Student: The target is a SelT/SelW/SelH family protein from Anaerolineaceae: MINKLSIEYCVPCQFEKSATDLAAILQDQFGLPKDAITLIPSKKIGTFEVMVNDELIYSKQKSGRLPQPDEIINLILLQKKDRGNG

The starting antibody Fv, numbered sequentially along each chain, is: VH: EVKLEESGGGLVQPGGSMKLSCVASGFTFSIYYMNWVRQSPEKGLEWVAEISTKAAGGGTHYAESVKGRFTISRDDSKSSVYLQMNNLRPEDTGIYYCTRLGYMGFDYWGQGTLVTVSA VL: DIVLTQSPASLAVSLGQRATISCRASESVSLYGISLMNWFQQKPGQPPKLLIYSASKLASGVPARFSGSGSGTDFSLNIHPMEEDDIAMYFCQQNAYTPTTFGGGTKLEIK

Structure prediction before any mutation:
């Protein structure tokens, strides 16, 4: 179950629209209540970081680009549980 | 138009090696997990290997029956995924499909390439 | 590994009638409340074609006479009305756990 989702985004970079658009897509895709999604404005230049249930799902710092929305949905749903230790 | 085209199959003796290739076009390759699935009359559809995206950490997973013998890899700059198959066995005989994996599942498959392992 | 058991193995249905194919998973196949059970059609000489994903969602370009239902361990594919183009093999597949696994298939024919 997705209990919380956060998007930290760079305000000086004008990433607010990208963050709000992504939040709307994820809210619709997963049927999330508005209070499950937190948009975190940041002064850190270039930041765009997505977390689900306190786990980092996507990092622009690592990828070097803004994510495609389908990419985030893939990352959330394709993290499969192994049947055992490994 | 999404396209996946496998190549590299053929006849090989037990203990031999073979490398399959799959070239993709018509979509953003780098955001999709890539998979190999094989099919035989005896075992039906059987998943073989998966490679995740760079954003997901690039992890690989293998069916137990091929672990240690097969290696999946990808080259995002060429929109290609590969399957290196070593120490082949007759049980590895089948049609090998390349397929992409996203939240909608295995929505596109290649035409398949036949691998025959026979003494 | 999650075993998927399809029934029946073979089914003959009159044109215009309803075909129902069942798939039972040995364990629940859900993630975040989404049933990760998919359905495929395969005709001779062709790769599998995705019909249904997430138990009940229709894949792009698939006719509305196909539908899927179920949750947890019990899933069904429905075809109504049955048409000649629907003669094929049908497979269920779970993608909730590694290894992803497939059902053994159901052969669908015209009665």
């Amino acid at each position: 179950m997705i209990n919380k989702l956060s998007i930290e985004y760079c305000v000086p970079c004008q990433f607010e629209k990208s963050a709000t658009d992504l939040a709307a897509i994820l809210q619709d895709q997963f049927g999330l209540p508005k209070d499950a999604i937190t948009l975190i404005p940041s002064k850190k230049i270039g930041t765009f970081e997505v977390m689900v249930n306190d786990e980092l799902i996507y990092s622009k710092q690592k990828s070097g680009r803004l994510p495609q929305p389908d990419e985030i949905i893939n990352l959330i749903l394709l993290q499969k549980k192994d049947r055992g230790n490994g | 138009e999404v396209k996946l085209e496998e190549s590299g199959g053929g006849l090989v003796q037990p203990g031999g090696s073979m490398k399959l290739s799959c070239v993709a076009s018509g979509f953003t390759f780098s955001i999709y997990y890539m998979n190999w699935v094989r099919q035989s009359p005896e075992k039906g559809l059987e998943w073989v290997a998966e490679i995740s995206t760079k954003a997901a950490g690039g992890g690989t997973h293998y069916a137990e029956s091929v672990k240690g013998r097969f290696t999946i890899s990808r080259d995002d700059s060429k929109s290609s995924v590969y399957l290196q198959m070593n120490n082949l066995r007759p049980e590895d005989t089948g049609i090998y499909y390349c397929t992409r994996l996203g939240y909608m599942g295995f929505d596109y498959w290649g035409q398949g390439t036949l691998v025959t392992v026979s003494a | 590994d999650i075993v998927l058991t399809q029934s029946p193995a073979s089914l003959a249905v009159s044109l215009g009638q309803r075909a129902t194919i069942s798939c039972r998973a040995s364990e629940s196949v859900s993630l975040y409340g989404i049933s990760l059970m998919n359905w495929f059609q395969q005709k001779p000489g062709q790769p599998p074609k995705l019909l249904i994903y997430s138990a009940s969602k229709l894949a792009s370009g698939v006719p509305a006479r196909f539908s899927g239902s179920g949750s947890g361990t019990d899933f069904s594919l429905n075809i109504h009305p049955m048409e000649e183009d629907d003669i094929a093999m049908y497979f269920c597949q779970q993608n909730a756990y590694t290894p992803t696994t497939f059902g053994g298939g159901t052969k669908l024919e015209i009665k």

Tutor: The structures here are computed, and every binding effect is a prediction drawn from them, not a measurement.

Student: The first step is S to P at heavy-chain (HC) position 30 and Y to S at light-chain (LC) position 97. HC S30 grazes target R65, and LC Y97 target K81 and R83. What happens?

Tutor: The predicted effect is positive, and both replacements are kept. Neither new residue touches the target consistently, so contacts don't explain the gain.

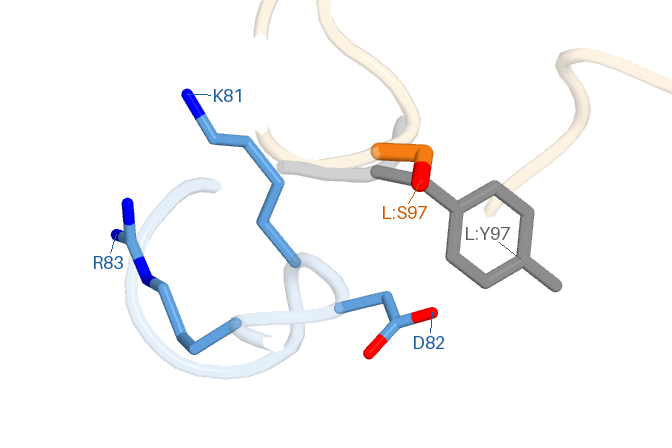
Y to S at LC position 97, old side chain gray and new orange, with target K81, D82 and R83 in blue. Here and below, any dashes link polar atoms that lie close in one sampled model; only those that persist from model to model count as bonds in the text.

Student: What about I to Y at HC position 31 and T to R at LC position 98? HC I31 rests on target E71, its backbone hydrogen-bonding to N74; LC T98 skims target K81 and G86.

Tutor: The modelled interaction gets much weaker than in the best design so far. In a shifted pose, HC Y31 meets target R65 and Q68, while LC R98 forms a salt bridge with target D82 beside the like-charged K81. LC I34 loses target L77. Neither replacement can be blamed individually.

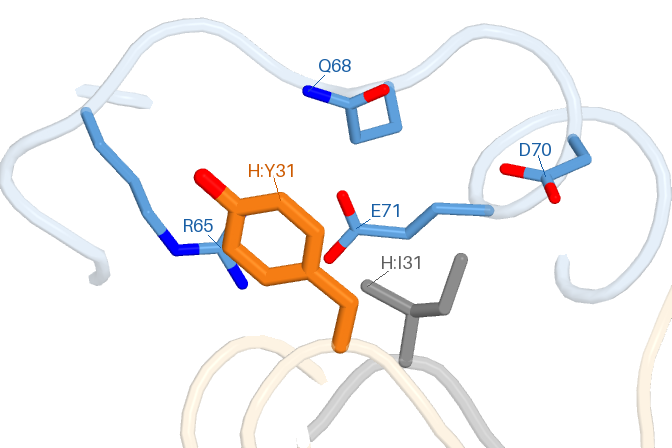
I to Y at HC position 31, with target R65, Q68, D70 and E71.

Student: And T to R at LC position 98 with A to V at HC position 56, where alanine brushes target L75 and Q79?

Tutor: This pair is predicted to impair binding severely. The antibody cannot be placed reliably, leaving the cause unclear.

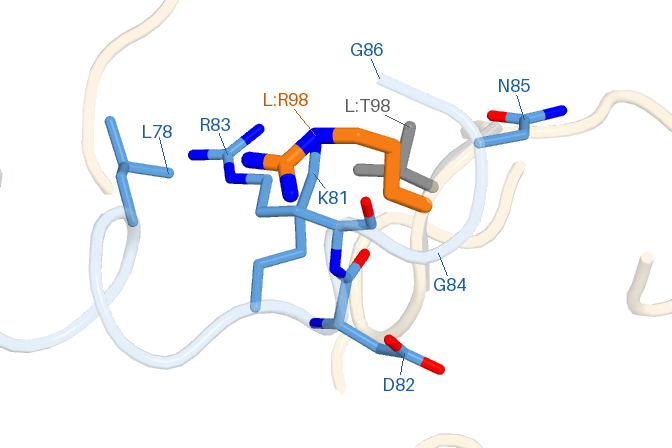
T to R at LC position 98, overlaid on the earlier pose, near target K81, D82 and G86.

Student: Next come G to F at HC position 102 and Y to M at LC position 32. The glycine lightly touches target N74 and L78; the tyrosine covers target M1, I2 and I76.

Tutor: The variant is expected to be a far weaker binder. LC M32 keeps those partners and adds target F30 and K80, but HC F102 finds no lasting contact, and HC I31 loses its hydrogen bond. The pose shifts, perhaps to accommodate a ring where glycine needs little room.

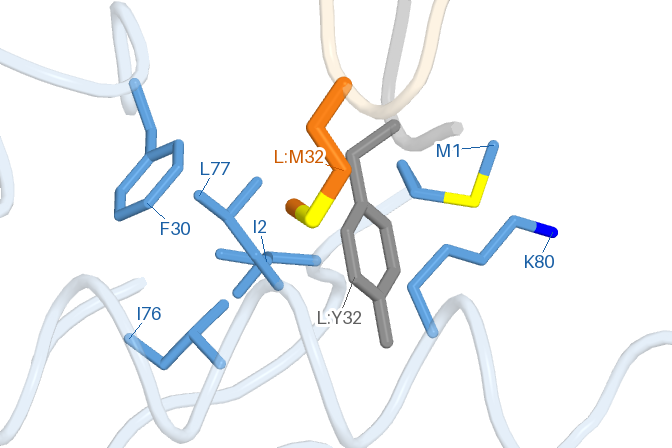
Y to M at LC position 32, with target M1, I2, F30, I76 and K80.

Student: How about I to R at HC position 31, A to S at HC position 55 and Y to L at LC position 32? HC A55 lies against target Y58 and L75; the others sit as before.

Tutor: The predicted effect is strongly negative, with no dependable pose. Disturbing three nonpolar contacts together may be too costly.

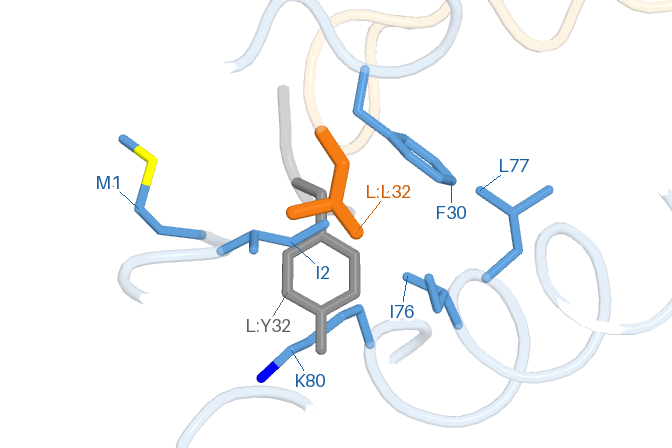
Y to L at LC position 32, with target M1, I2, F30 and I76.

Student: Take Y to Q at HC position 103 and I to L at LC position 34. HC Y103 contacts target D70 and I73, its backbone bonding to N74; LC I34 contacts target F30 and L77.

Tutor: Together they are predicted to diminish binding greatly. The geometry is uncertain, though polar glutamine may be a poor partner for target I73.

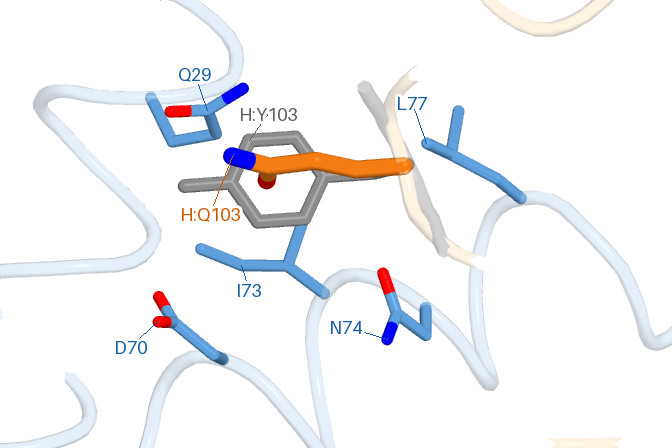
Y to Q at HC position 103, with target D70, I73 and N74.

Student: Suppose that same tyrosine changes, Y to I at HC position 103, alongside I to Y at HC position 31 and T to R at LC position 98?

Tutor: The modelled interaction gets stronger, and all three enter the best design so far. HC I103 touches target D70, HC Y31 meets target R65 and Q68, and LC R98 pairs with target D82. The pose shifts: the backbones of HC G102 and HC M104 now hydrogen-bond to target N74, and HC M104 gains target L77 as LC I34 loses it. Only HC position 103 differs from the second step, so isoleucine makes the difference in this combination, possibly by letting the loop settle against the target helix.

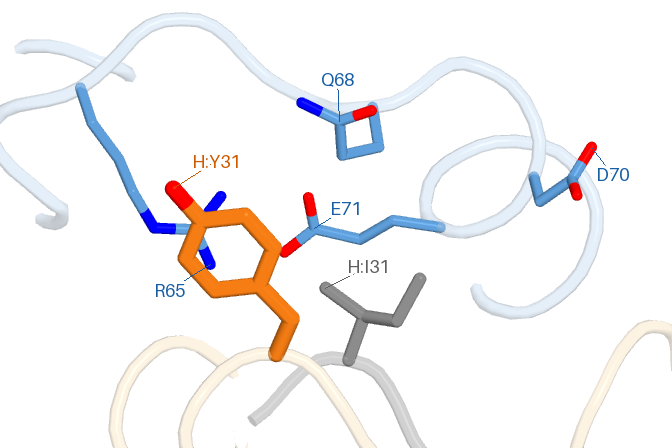
I to Y at HC position 31, beside target R65, Q68, D70 and E71.

Student: From there, what of Y to Q at HC position 31 and Y to W at LC position 32? HC Y31 leans on target R65 and Q68; LC Y32 now spans target M1, I2, F30, I76 and K80.

Tutor: That is expected to be a much weaker binder, and no trustworthy pose emerges. Tryptophan may be too bulky, or glutamine may lack the flat surface tyrosine offers.

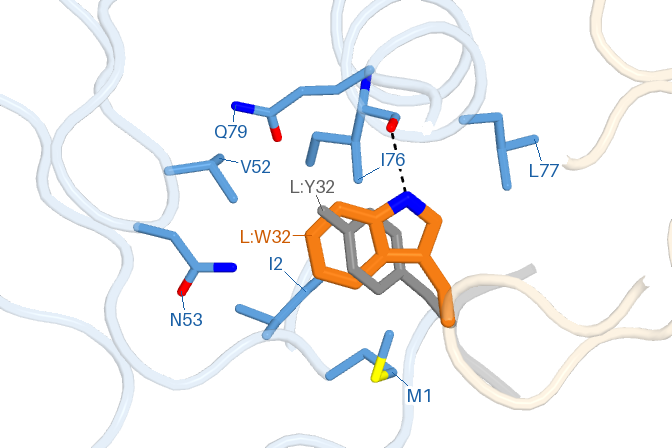
Y to W at LC position 32, with target M1, I2, I76 and L77.

Student: And Y to D at HC position 31 with I to H at LC position 34, where isoleucine rests on target F30?

Tutor: These are predicted to impair binding sharply. The placement is unresolved, but both trade hydrophobic surface for polarity, plausibly costing packing.

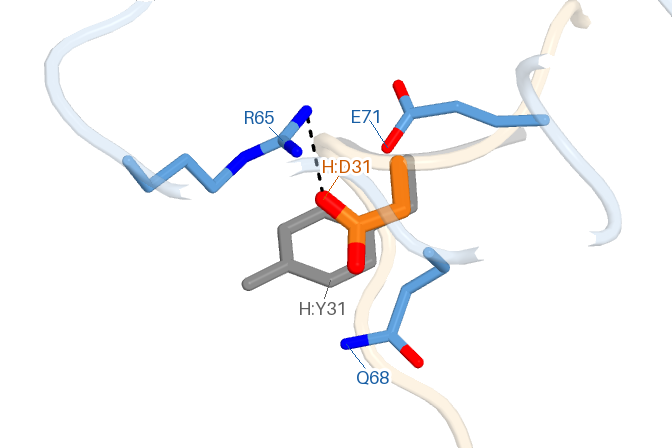
Y to D at HC position 31, with target R65, Q68 and E71.

Student: Now L to N at HC position 101 and L to G at LC position 31. HC L101 grazes target N74 and L78; LC L31 lies across target L77, K80 and K81.

Tutor: The modelled interaction gets far weaker, without a convincing arrangement. Glycine removes a well-packed side chain, though the asparagine could also contribute.

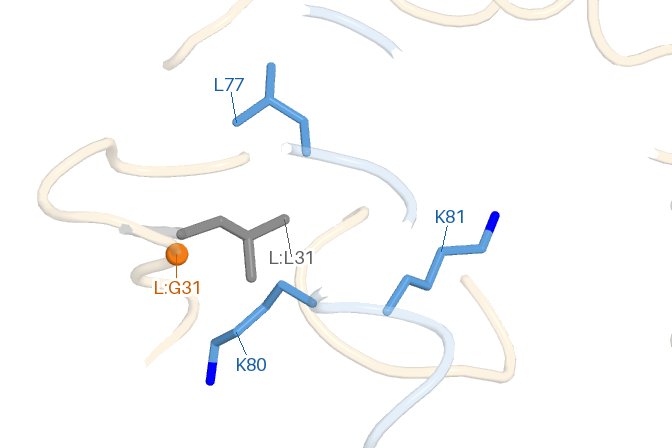
L to G at LC position 31, with target L77, K80 and K81.

Student: What follows from A to S at HC position 55, N to Y at LC position 95 and R to T at LC position 98? HC A55 now skims target S63 and R65, LC N95 hydrogen-bonds to target K81, and LC R98 bridges to target D82.

Tutor: The predicted effect is heavily negative. The new contacts are uncertain; giving up two neighboring polar links is one possible cause.

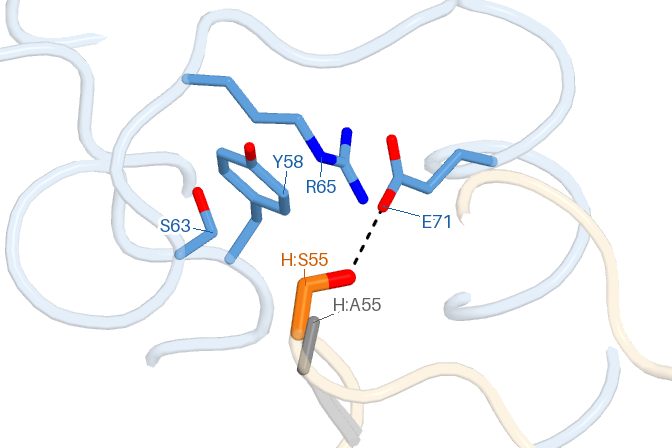
A to S at HC position 55, with target Y58, S63, R65 and E71.

Student: Consider K to G at LC position 57 and S to T at LC position 97. The old residues hydrogen-bond to target Q29 and N85, respectively.

Tutor: This step is predicted to diminish binding drastically and leaves the pose in doubt. Glycine cannot reproduce lysine's reach, which may matter, but threonine's share is unknown.

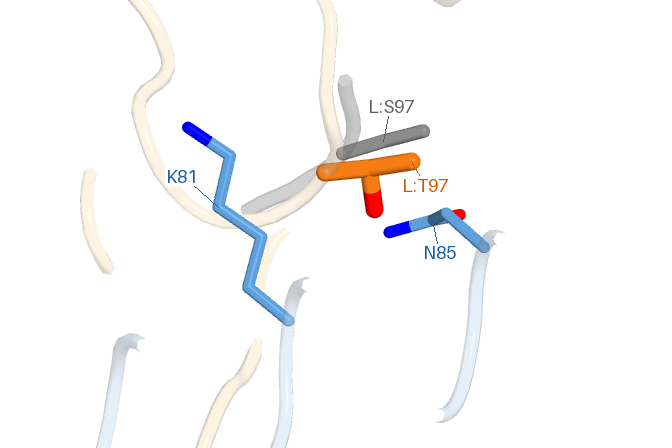
S to T at LC position 97, overlaid on the earlier pose, with target K81 and N85.

Student: Then Y to N at HC position 31, L to F at LC position 31 and N to M at LC position 95? Between them, the old residues touch target R65, Q68, L77, K80 and K81.

Tutor: A far weaker binder is expected, with no reliable placement. Methionine lacks asparagine's hydrogen-bonding amide, and the other replacements may spoil the fit.

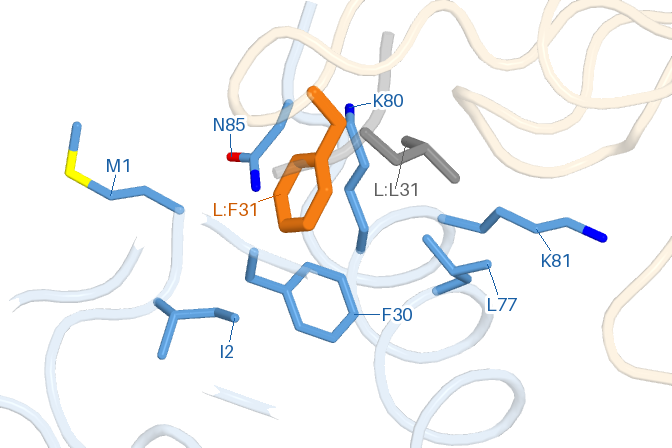
L to F at LC position 31, with target L77, K80 and K81.

Student: What about L to V at LC position 31 and I to F at LC position 34? The leucine covers target L77, K80 and K81, the isoleucine target F30.

Tutor: The predicted effect is strongly negative, and the complex is poorly defined. Both residues remain hydrophobic, suggesting that size and shape matter in this loop.

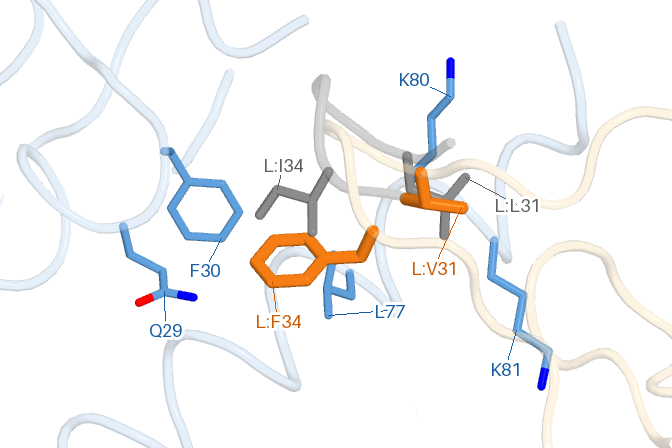
L to V at LC position 31 and I to F at LC position 34, with target Q29, F30, L77, K80 and K81.

Student: Next are A to V at HC position 56 and G to A at HC position 105. The alanine brushes target L75; the glycine has no regular target partner.

Tutor: The pair is predicted to boost binding and is carried forward. HC V56 packs against target L75, and HC I103 gains target I73. HC A105 stays off the target but might steady its loop. This valine also appears in the third step, so its context may matter, and neither replacement earns sole credit.

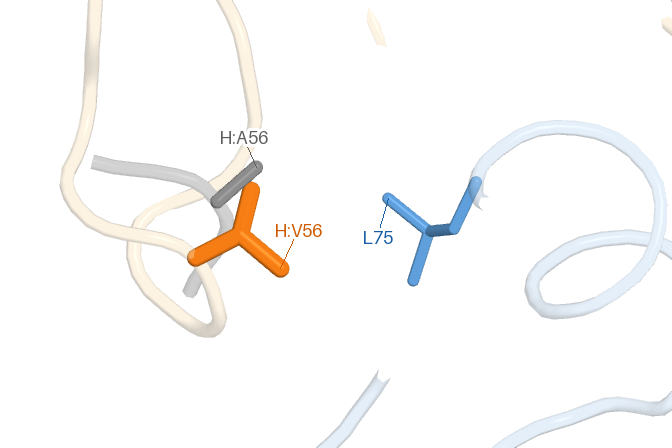
A to V at HC position 56, with target L75.

Student: And Y to M at HC position 31 with V to R at HC position 56, changing the residues against target R65, Q68 and L75?

Tutor: The modelled interaction gets much weaker than in the best design so far. Both keep their partners; HC M31 adds target E71, while HC R56 forms a salt bridge with target E55, bonds to the L56 backbone and touches I57. However, packing disappears between HC I103 and target I73, HC M104 and target N74, and LC L36 and target L77. Those central losses may outweigh the peripheral gains.

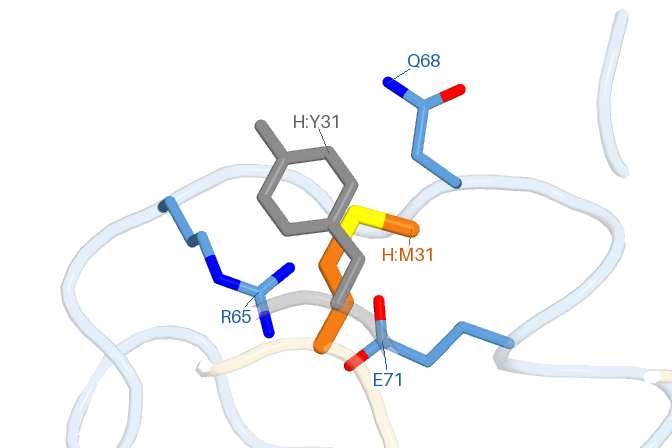
Y to M at HC position 31, with target R65, Q68 and E71.

Student: How do N to D at LC position 95 and A to E at LC position 96 fare? The asparagine hydrogen-bonds to target K81, which the alanine just reaches.

Tutor: They are predicted to impair binding greatly. LC D95 forms a salt bridge with target K81, but LC E96 only grazes that lysine, LC L31 loses it, and HC M104 stops packing against target N74. The charge pair may not repay the lost packing and the cost of stripping water from the acids.

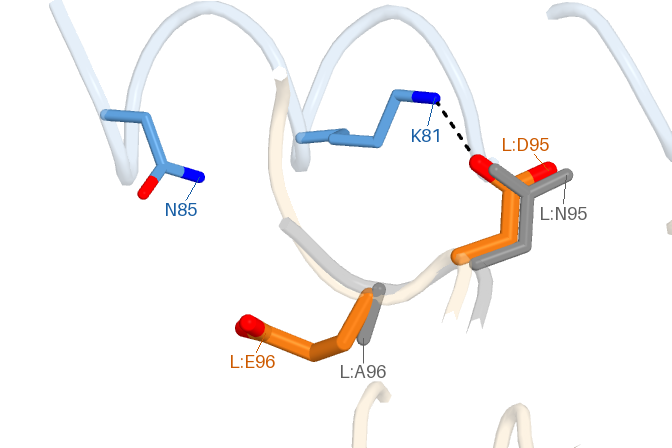
N to D at LC position 95 and A to E at LC position 96, with target K81 and N85.

Student: Which design is best overall?

Tutor: The one from step fifteen, expected to be a far stronger binder than the start, with a confidently modelled interface. It carries HC P30, Y31, V56, I103 and A105, plus LC S97 and R98: VH: EVKLEESGGGLVQPGGSMKLSCVASGFTFPYYYMNWVRQSPEKGLEWVAEISTKAVGGGTHYAESVKGRFTISRDDSKSSVYLQMNNLRPEDTGIYYCTRLGIMAFDYWGQGTLVTVSA VL: DIVLTQSPASLAVSLGQRATISCRASESVSLYGISLMNWFQQKPGQPPKLLIYSASKLASGVPARFSGSGSGTDFSLNIHPMEEDDIAMYFCQQNASRPTTFGGGTKLEIK

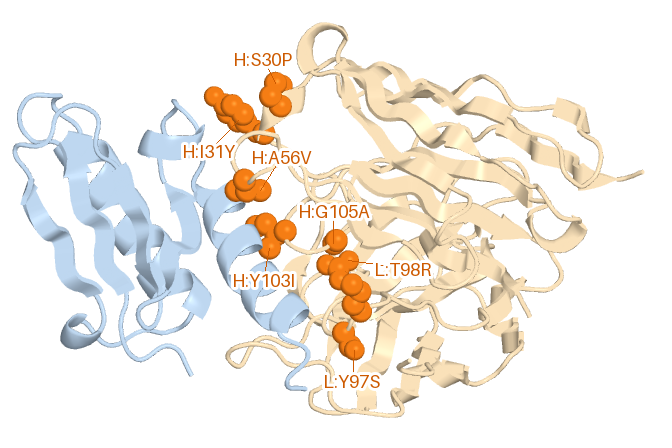
The final complex, target pale blue and binder pale orange, with side chains that differ from the start as orange spheres.

Student: So what does this target want from a binder?

Tutor: The predictions favor close packing along its helix. Isoleucine at HC position 103 meets target D70 and I73, HC M104 covers target L77 and L78, and the HC G102 and M104 backbones bond to target N74. Around these, aromatic HC Y31 lies on target R65 and Q68, while HC Y33 and compact HC V56 cover target L75.

They also favor aliphatic LC L31, I34 and L36 with aromatic LC Y32 over the patch around target F30, I76 and L77, bordered by polar links: LC K57 to target Q29, LC N95 to target K81, and LC R98 to target D82.

They disfavor combinations that reshape LC positions 31, 32 or 34, add bulk at HC position 102, remove those polar links, or gain salt bridges at the expense of central packing. Because the replacements come in groups, most single-position preferences remain inferences.